# Editing a nanobody against a bacterial AMMECR1 domain-containing protein

Target, an AMMECR1 domain-containing protein: MNGSLSIEKRRDLLHLARESIAARLTGEPTPALTTKDPLLAEKRGAFVTLTRRGELRGCIGYPLPLKPLADAVVEMAAAAAFEDPRFEPVTAEEMDDLHIEISVLTLPVPAEKPEDVVVGRHGIIVSQGGRKGLLLPQVPVEYGWKRETFLSHGCLKAGLPPDAWKKGARIEIFEAEVFGE

Starting nanobody, numbered sequentially along its chain: EVQLVESGGGVVQPGGSLRLSCAASGFTLRGSLLYWYRQAAGIERELIASIVRGDRIYYVDSVKGRFTISRDNSENTMYLQMNSLRAEDTGLYYCAKDSGWEVDDFLWRRDIIYWGQGTLVTVSS

Modelled complex:
Amino acid sequence: MNGSLSIEKRRDLLHLARESIAARLTGEPTPALTTKDPLLAEKRGAFVTLTRRGELRGCIGYPLPLKPLADAVVEMAAAAAFEDPRFEPVTAEEMDDLHIEISVLTLPVPAEKPEDVVVGRHGIIVSQGGRKGLLLPQVPVEYGWKRETFLSHGCLKAGLPPDAWKKGARIEIFEAEVFGE
Amino acid sequence: EVQLVESGGGVVQPGGSLRLSCAASGFTLRGSLLYWYRQAAGIERELIASIVRGDRIYYVDSVKGRFTISRDNSENTMYLQMNSLRAEDTGLYYCAKDSGWEVDDFLWRRDIIYWGQGTLVTVSS
Repeated sequence: MNGSLSIEKRRDLLHLARESIAARLTGEPTPALTTKDPLLAEKRGAFVTLTRRGELRGCIGYPLPLKPLADAVVEMAAAAAFEDPRFEPVTAEEMDDLHIEISVLTLPVPAEKPEDVVVGRHGIIVSQGGRKGLLLPQVPVEYGWKRETFLSHGCLKAGLPPDAWKKGARIEIFEAEVFGE
Repeated sequence: EVQLVESGGGVVQPGGSLRLSCAASGFTLRGSLLYWYRQAAGIERELIASIVRGDRIYYVDSVKGRFTISRDNSENTMYLQMNSLRAEDTGLYYCAKDSGWEVDDFLWRRDIIYWGQGTLVTVSS
């Protein structure tokens, strides 16, 4: 069972994310967080979501658990602020209006059967034949999808037929710990 | 601003044909994940056709062989050609765009599905 981040560690990550954006705006070095907390050094997927005045302003994630959580947060904060092609880069004038939310993904585990997927709790990764697609836990709730529709969209994100989850595609599940400023 | 506007719905007899259009603005259809959905009264929206990565096209069994999805990149418009229409095809038809997955396996954008307002198709004798 992976542990939850303490309130202090959540605040450290949120501060780090804000520092990353600010450093990019001023041309200062990318911040680094050297920490002895095993949870912050653990390799975890993360998304950073930026909103401004209640509206989405950017959201980029690194879902694979291939780098330390703190590093993922630094990189994804900057990516969400400056590299989300749906939005103009964040400006210095926007910083006081910006709200930062971080989603930390649990390690994916195999679903033994499709019924193990719980809408409202799980994100999914669907894979087959070198193709992979991922959907976050909030997606099916936002669109009112039942499990089967959620799985079909996971297949489509992978570039697979929508019924591939019935025909041997691998399904993995994960959860997201979400916190914001 | 991403917008999708459907048109081409109407009343048709069983066995008839309709062509739905989905005009897109604020994004380019090329390279996007694109869907057609339909919603009959009292039923959850049903995915019926899609264009995904590599321009692969998929249909659900209930429309396979009768419906054809296509895209005209020069007009930034997606189409659904519906032939051999049946009473059970009656419903509100939506086009949709899923925010694209980056080709890089390391970066994902948060999924946002953009919907049109829908166009009504009625198949009745």

Every structure and every effect on binding described here comes from computation, not from measurement.

## Step 1. V52R and R56W

After V52R and R56W in CDR2, how well does the nanobody bind?

Result: Probably less well, so the starting design remains the reference, the best design so far. Val52 lies against target Leu156 and Gly159. Arg56 hydrogen-bonds to the Gly159 backbone and touches target Arg131 despite their like charges. The variant cannot be placed reliably on the target. Larger side chains may crowd this patch, but neither edit is tested alone.

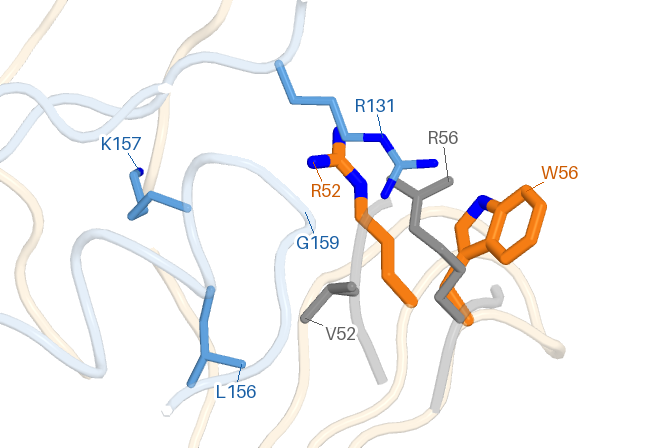
V52R and R56W, laid onto the earlier pose near target Arg131, Leu156 and Gly159, with old side chains gray, new ones orange and target residues blue. These views use one predicted model apiece and draw its polar contacts as dashes; the text goes by what most predictions agree on, which may be fewer bonds.

## Step 2. Y58L

Would you keep the Y58L variant or drop it?

Result: Drop it; predicted binding suffers greatly. Tyr58 in CDR2 covers the target loop from Gly159 to Pro162 and hydrogen-bonds to the Gly159 backbone. With leucine, no dependable complex emerges. A branched side chain is probably a poor substitute for a flat ring against these prolines.

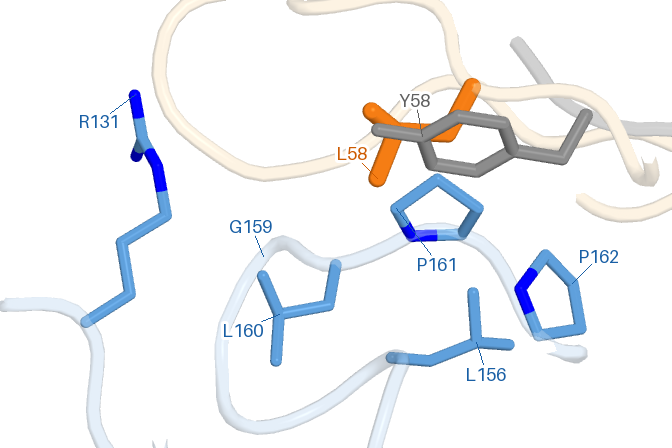
Y58L beside target Gly159, Leu160, Pro161 and Pro162.

## Step 3. D105M and I113D

If D105M and I113D in CDR3 were the only differences from the reference, would binding remain the same?

Result: No, it is predicted to fall sharply, and both edits are discarded. Asp105 only grazes target Leu64, whereas Ile113 rests against target Tyr143 and Trp145. The variant's placement is uncertain. Putting a charge against those aromatic rings is a plausible cost, though D105M may contribute.

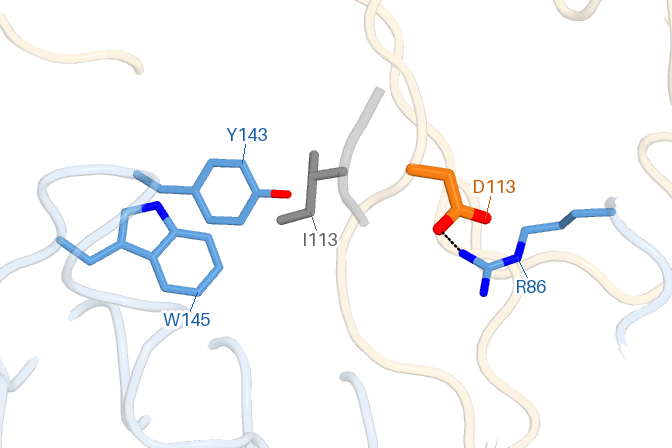
I113D near target Arg86, Tyr143 and Trp145.

## Step 4. D98N

Would the D98N variant be preferred over the reference for engaging the target?

Result: Yes, it is predicted to bind better and becomes the reference. This CDR3 position only brushes target Lys157, as either aspartate or neutral asparagine. Elsewhere, binder Arg56 loses its hydrogen bond to target Gly159. These contacts do not explain the gain.

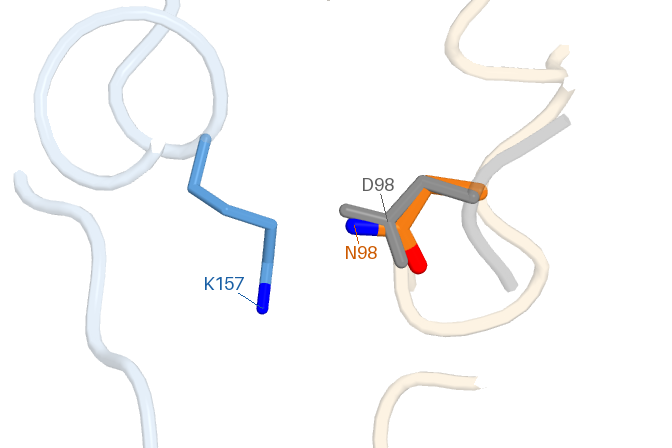
D98N beside target Lys157.

## Step 5. Y58F and F106L

Could Y58F and F106L give the binder a tighter hold?

Result: No, the predicted hold stays similar, and the reference stands. In CDR2, Phe58 gives up the hydrogen bond to target Gly159 but still covers that loop. Together with step 2, this suggests that the ring matters more than the hydroxyl. In CDR3, Leu106 keeps contact with target Tyr62 but loses Leu64 and Leu66.

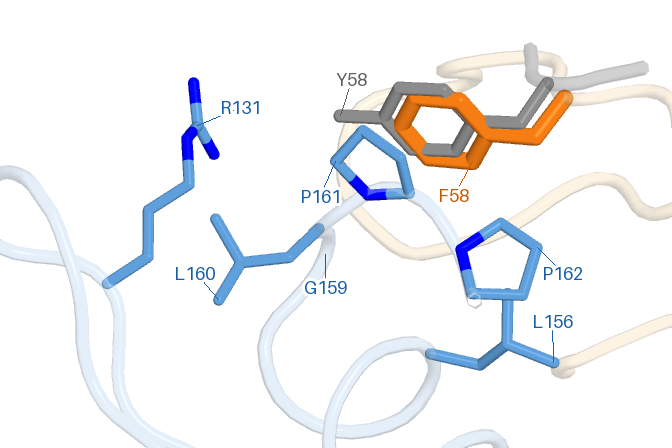
Y58F beside the target loop from Gly159 to Pro162.

## Step 6. S99A and R109G

After S99A and R109G in CDR3, how well does the nanobody bind?

Result: Probably better than before, and both edits are carried forward. Arg109 lies against target Ile60, Pro85 and Arg86, bringing positive charges close together. Glycine removes that side chain, and binder Trp101 settles onto the same patch. Ser99 hydrogen-bonds to target Arg86, as Ala99 does through its backbone. Less repulsion and new aromatic packing could explain the gain, but neither edit can be credited alone.

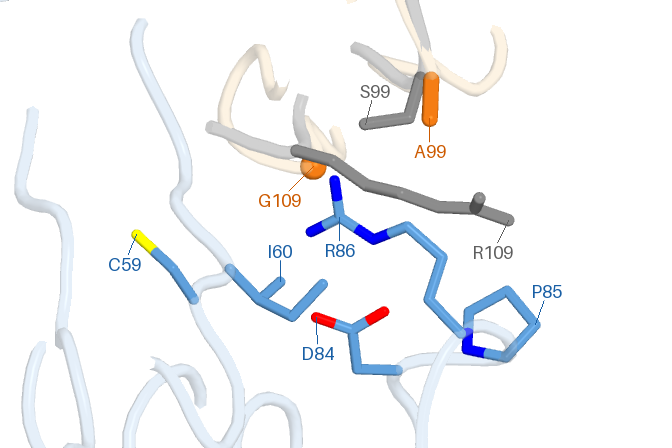
S99A and R109G near target Ile60, Pro85 and Arg86.

## Step 7. W108Y and R110H

Would you keep or drop a variant with W108Y and R110H in CDR3?

Result: Drop it; predicted binding suffers. Tyr108 retains tryptophan's contacts with target Phe47, Pro63 and Leu134 but loses Lys157. His110 touches target Gln138 and lacks arginine's salt bridge to Glu142. The backbone hydrogen bonds to target Cys59, Gly61 and Arg86 survive, so the cost probably lies in side-chain fit at either or both positions.

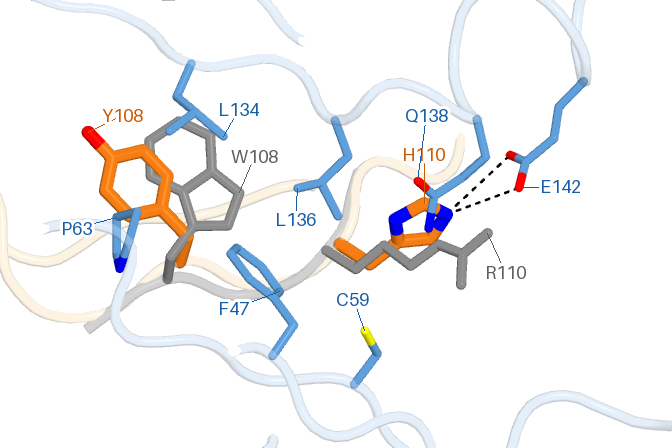
W108Y and R110H among target Phe47, Cys59, Pro63, Leu134, Gln138 and Glu142.

## Step 8. I57K and V103D

If only I57K and V103D set a variant apart from the reference, would binding remain the same?

Result: No, it is predicted to increase, making this the new reference. Position 57 in CDR2 and position 103 in CDR3 both trade a hydrophobic side chain for a charged one. Neither touches the target consistently, before or after, and binder Leu47 loses contact with target Pro162. The contacts leave this improvement unexplained.

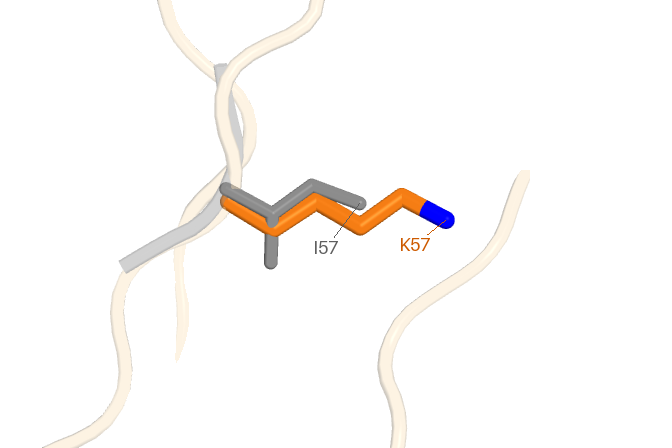
I57K, with no target residue close enough to be drawn.

## Step 9. F106L

Would a variant with F106L alone be preferred over the reference?

Result: No; neither is predicted to bind better, so Phe106 stays. Its ring reaches from CDR3 to target Tyr62 and Leu64, while leucine reaches only Tyr62. As in step 5, the Leu64 contact appears dispensable.

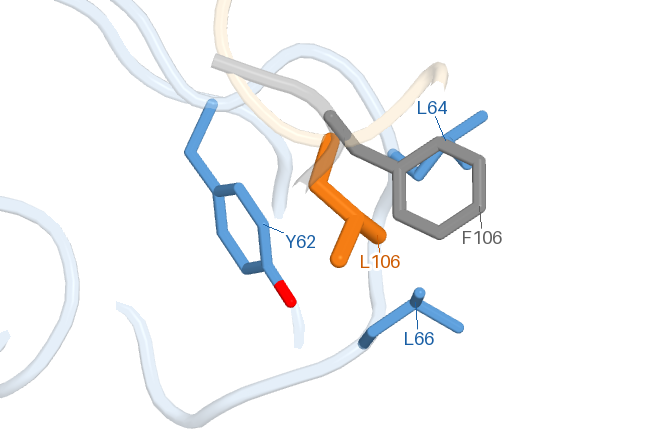
F106L near target Tyr62, Leu64 and Leu66.

## Step 10. D111W and I113Y

Could D111W and I113Y in CDR3 tighten the binder's hold?

Result: No, a much looser hold is predicted, and the reference is unchanged. Asp111 forms a salt bridge with target Lys157, which tryptophan cannot make. Tyrosine adds bulk where Ile113 already meets target Tyr143 and Trp145. Lost charge pairing and crowding are both plausible causes, but the variant has no trustworthy bound structure to check.

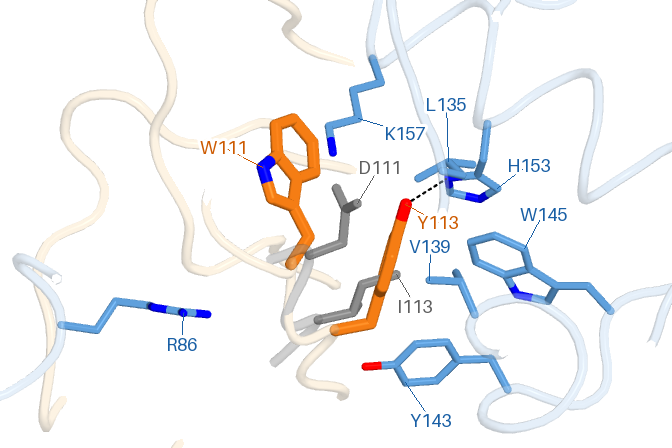
D111W and I113Y near target Val139, Tyr143, Trp145 and Lys157.

## Step 11. L107R and R110A

After L107R and R110A in CDR3, how well does the nanobody bind?

Result: Probably better, and both edits join the reference. Arg107 preserves leucine's contact with target Met76 and adds a salt bridge to Glu83, a pairing that suits its long hydrocarbon stem and charged tip. Ala110 gives up the bridge to target Glu142, gains contact with Phe47, and keeps its backbone hydrogen bonds to Cys59 and Arg86. Elsewhere, binder Tyr37 gains packing against target His153, and binder Arg53 a hydrogen bond to the target's Lys157 backbone. Each edit's share is unknown, but the Glu142 bridge does not seem essential.

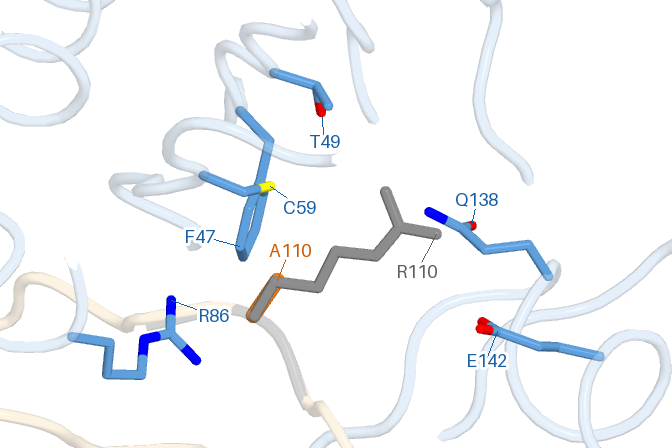
R110A near target Phe47, Cys59, Arg86 and Glu142.

## Step 12. S50F and D111H

Would you keep or drop a variant carrying S50F and D111H?

Result: Drop it; predicted binding suffers badly. In CDR2, a large ring replaces the small Ser50 against target Leu156. In CDR3, histidine removes the negative charge that pairs with target Lys157. No convincing bound arrangement is found. As in step 10, losing Asp111 accompanies a large setback, though again another edit may be responsible.

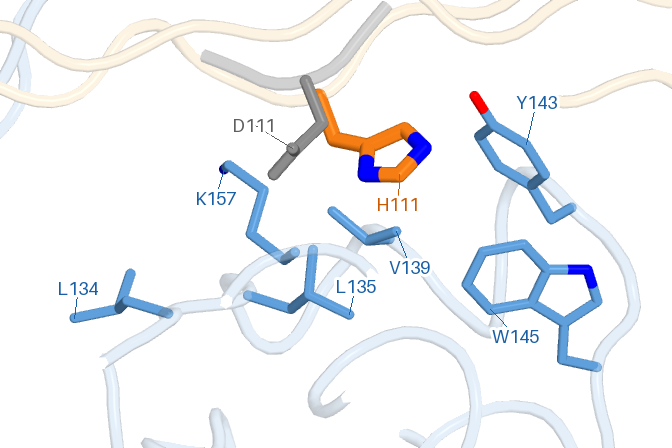
D111H near target Leu135, Val139 and Lys157.

## Step 13. R107Y and I112L

With R107Y and I112L in CDR3 as the only differences, would binding remain the same?

Result: No, it is expected to decrease steeply, so neither edit is kept. Tyr107 still touches target Met76 and adds Ile60, but loses the salt bridge to Glu83. Leu112 keeps contact with target Leu56 while losing Arg86 and Phe87. Binder Asp111 gains contact with target Val139, and binder Trp108 loses target Gly133. This step alone cannot show which loss matters.

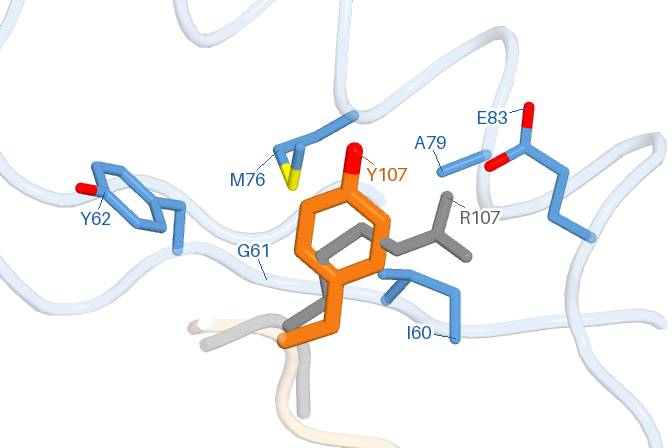
R107Y near target Ile60, Met76 and Glu83.

## Step 14. Y35V

Would the Y35V variant be preferred over the reference for engaging the target?

Result: No; their predicted binding is about equal, and Tyr35 stays. This CDR1 ring leans on target His153 and Leu156, which valine scarcely reaches. Binder Tyr37 also loses its packing against His153. New contacts may compensate: binder Leu47 meets target Leu156 and Pro162, and binder Arg53 hydrogen-bonds to the target's Lys132 backbone.

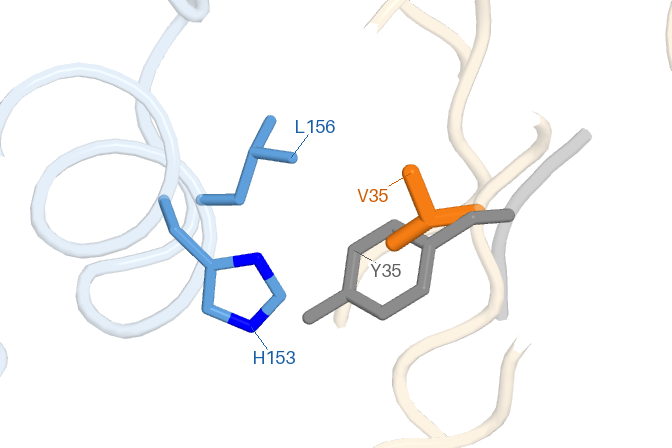
Y35V beside target His153 and Leu156.

## Step 15. R53P and I113L

Could R53P and I113L give the binder a firmer grip?

Result: No, the predicted grip is looser, and the reference stands. In CDR2, proline cannot reproduce the hydrogen bond from Arg53 to the target's Lys157 backbone. In CDR3, Leu113 preserves isoleucine's contacts with target Tyr143 and Trp145. The salt bridge from framework Glu44 to target Lys146 also disappears. The contacts point toward R53P as the cause, although it is not tested alone.

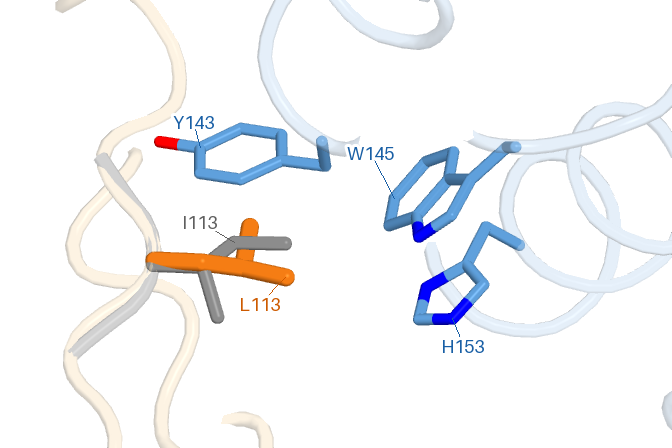
I113L near target Tyr143, Trp145 and His153.

## Step 16. I112L

After I112L alone, how well does the nanobody bind?

Result: Probably about as well as before, so Ile112 stays. Leucine again keeps target Leu56 and loses Arg86 and Phe87. Binder Asp111 gains target Val139, while binder Tyr37, Ser50 and Arg53 lose contacts along the target helix carrying Leu156. Since this is tolerated, the large drop in step 13 probably comes mainly from R107Y, plausibly through the lost salt bridge.

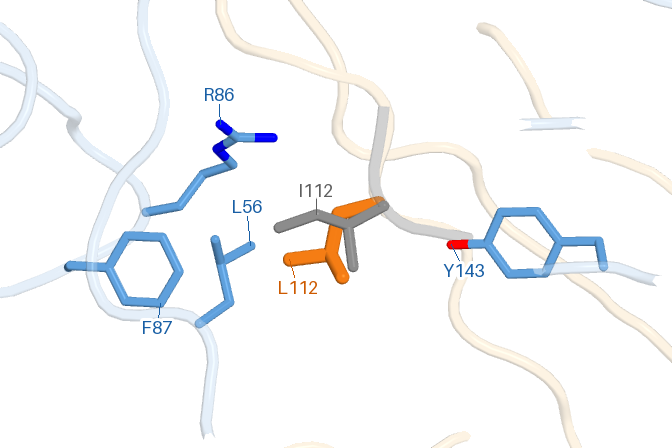
I112L near target Leu56, Arg86 and Phe87.

## Step 17. G100P and W108F

Would you keep or drop a variant with G100P and W108F in CDR3?

Result: Drop it; predicted binding is far weaker. Gly100 only skims target Arg86, whereas Pro100 meets target Lys157 and may constrain the loop. Phe108 keeps target Phe47, Pro63 and the backbone bond to Gly61, but loses Gly133 and Leu134. Binder Tyr37 and Arg53 also lose contacts, while binder Tyr58 gains target Leu156. The smaller ring, the stiffer backbone or both could be responsible.

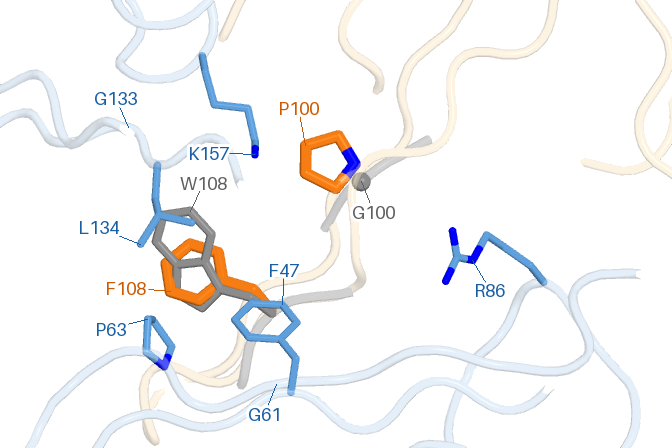
G100P and W108F among target Phe47, Pro63, Gly133, Leu134 and Lys157.

## The final design

The best design is the reference from step 11, carrying I57K, D98N, S99A, V103D, L107R, R109G and R110A. It is predicted to bind far better than the starting nanobody, and its interface is modelled with confidence.

Final sequence: EVQLVESGGGVVQPGGSLRLSCAASGFTLRGSLLYWYRQAAGIERELIASIVRGDRKYYVDSVKGRFTISRDNSENTMYLQMNSLRAEDTGLYYCAKNAGWEDDDFRWGADIIYWGQGTLVTVSS

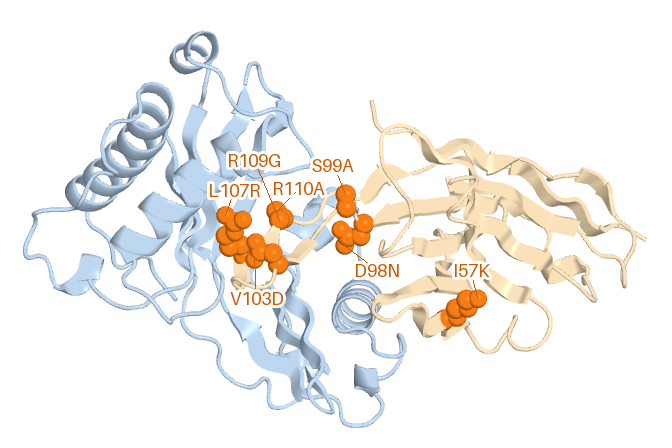
The whole final complex, with the target pale blue, the binder pale orange and side chains that differ from the start as orange spheres.

## What this target wants from a binder

The predictions favor a CDR3 whose backbone hydrogen-bonds to target Cys59, Gly61, Arg86 and Tyr143. On that loop, they favor arginine at 107 to span target Met76 and Glu83, and tryptophan at 108 to reach from target Phe47 to Leu134. Small residues suit 109 and 110, with binder Trp101 covering target Ile60, Pro85 and Arg86. An acidic residue at 111 complements target Lys157, and an aliphatic one at 113 suits target Tyr143 and Trp145. Most of these preferences are inferred from paired edits.

In CDR2, the predictions favor an aromatic ring at 58 against the target's Pro161 and Pro162, compact side chains at 50 and 52 beside target Leu156, and a hydrogen-bond donor at 53. There is more latitude at binder positions 35, 106 and 112, where Y35V, F106L and I112L change predicted binding little.

The clearest things to avoid are losing the ring at 58 and replacing Arg107 with tyrosine. With less certainty, the predictions also disfavor added bulk at 50 or 52, a smaller ring at 108, positive charge at 109, loss of the acid at 111, aspartate or tyrosine at 113, and proline at 53 or 100.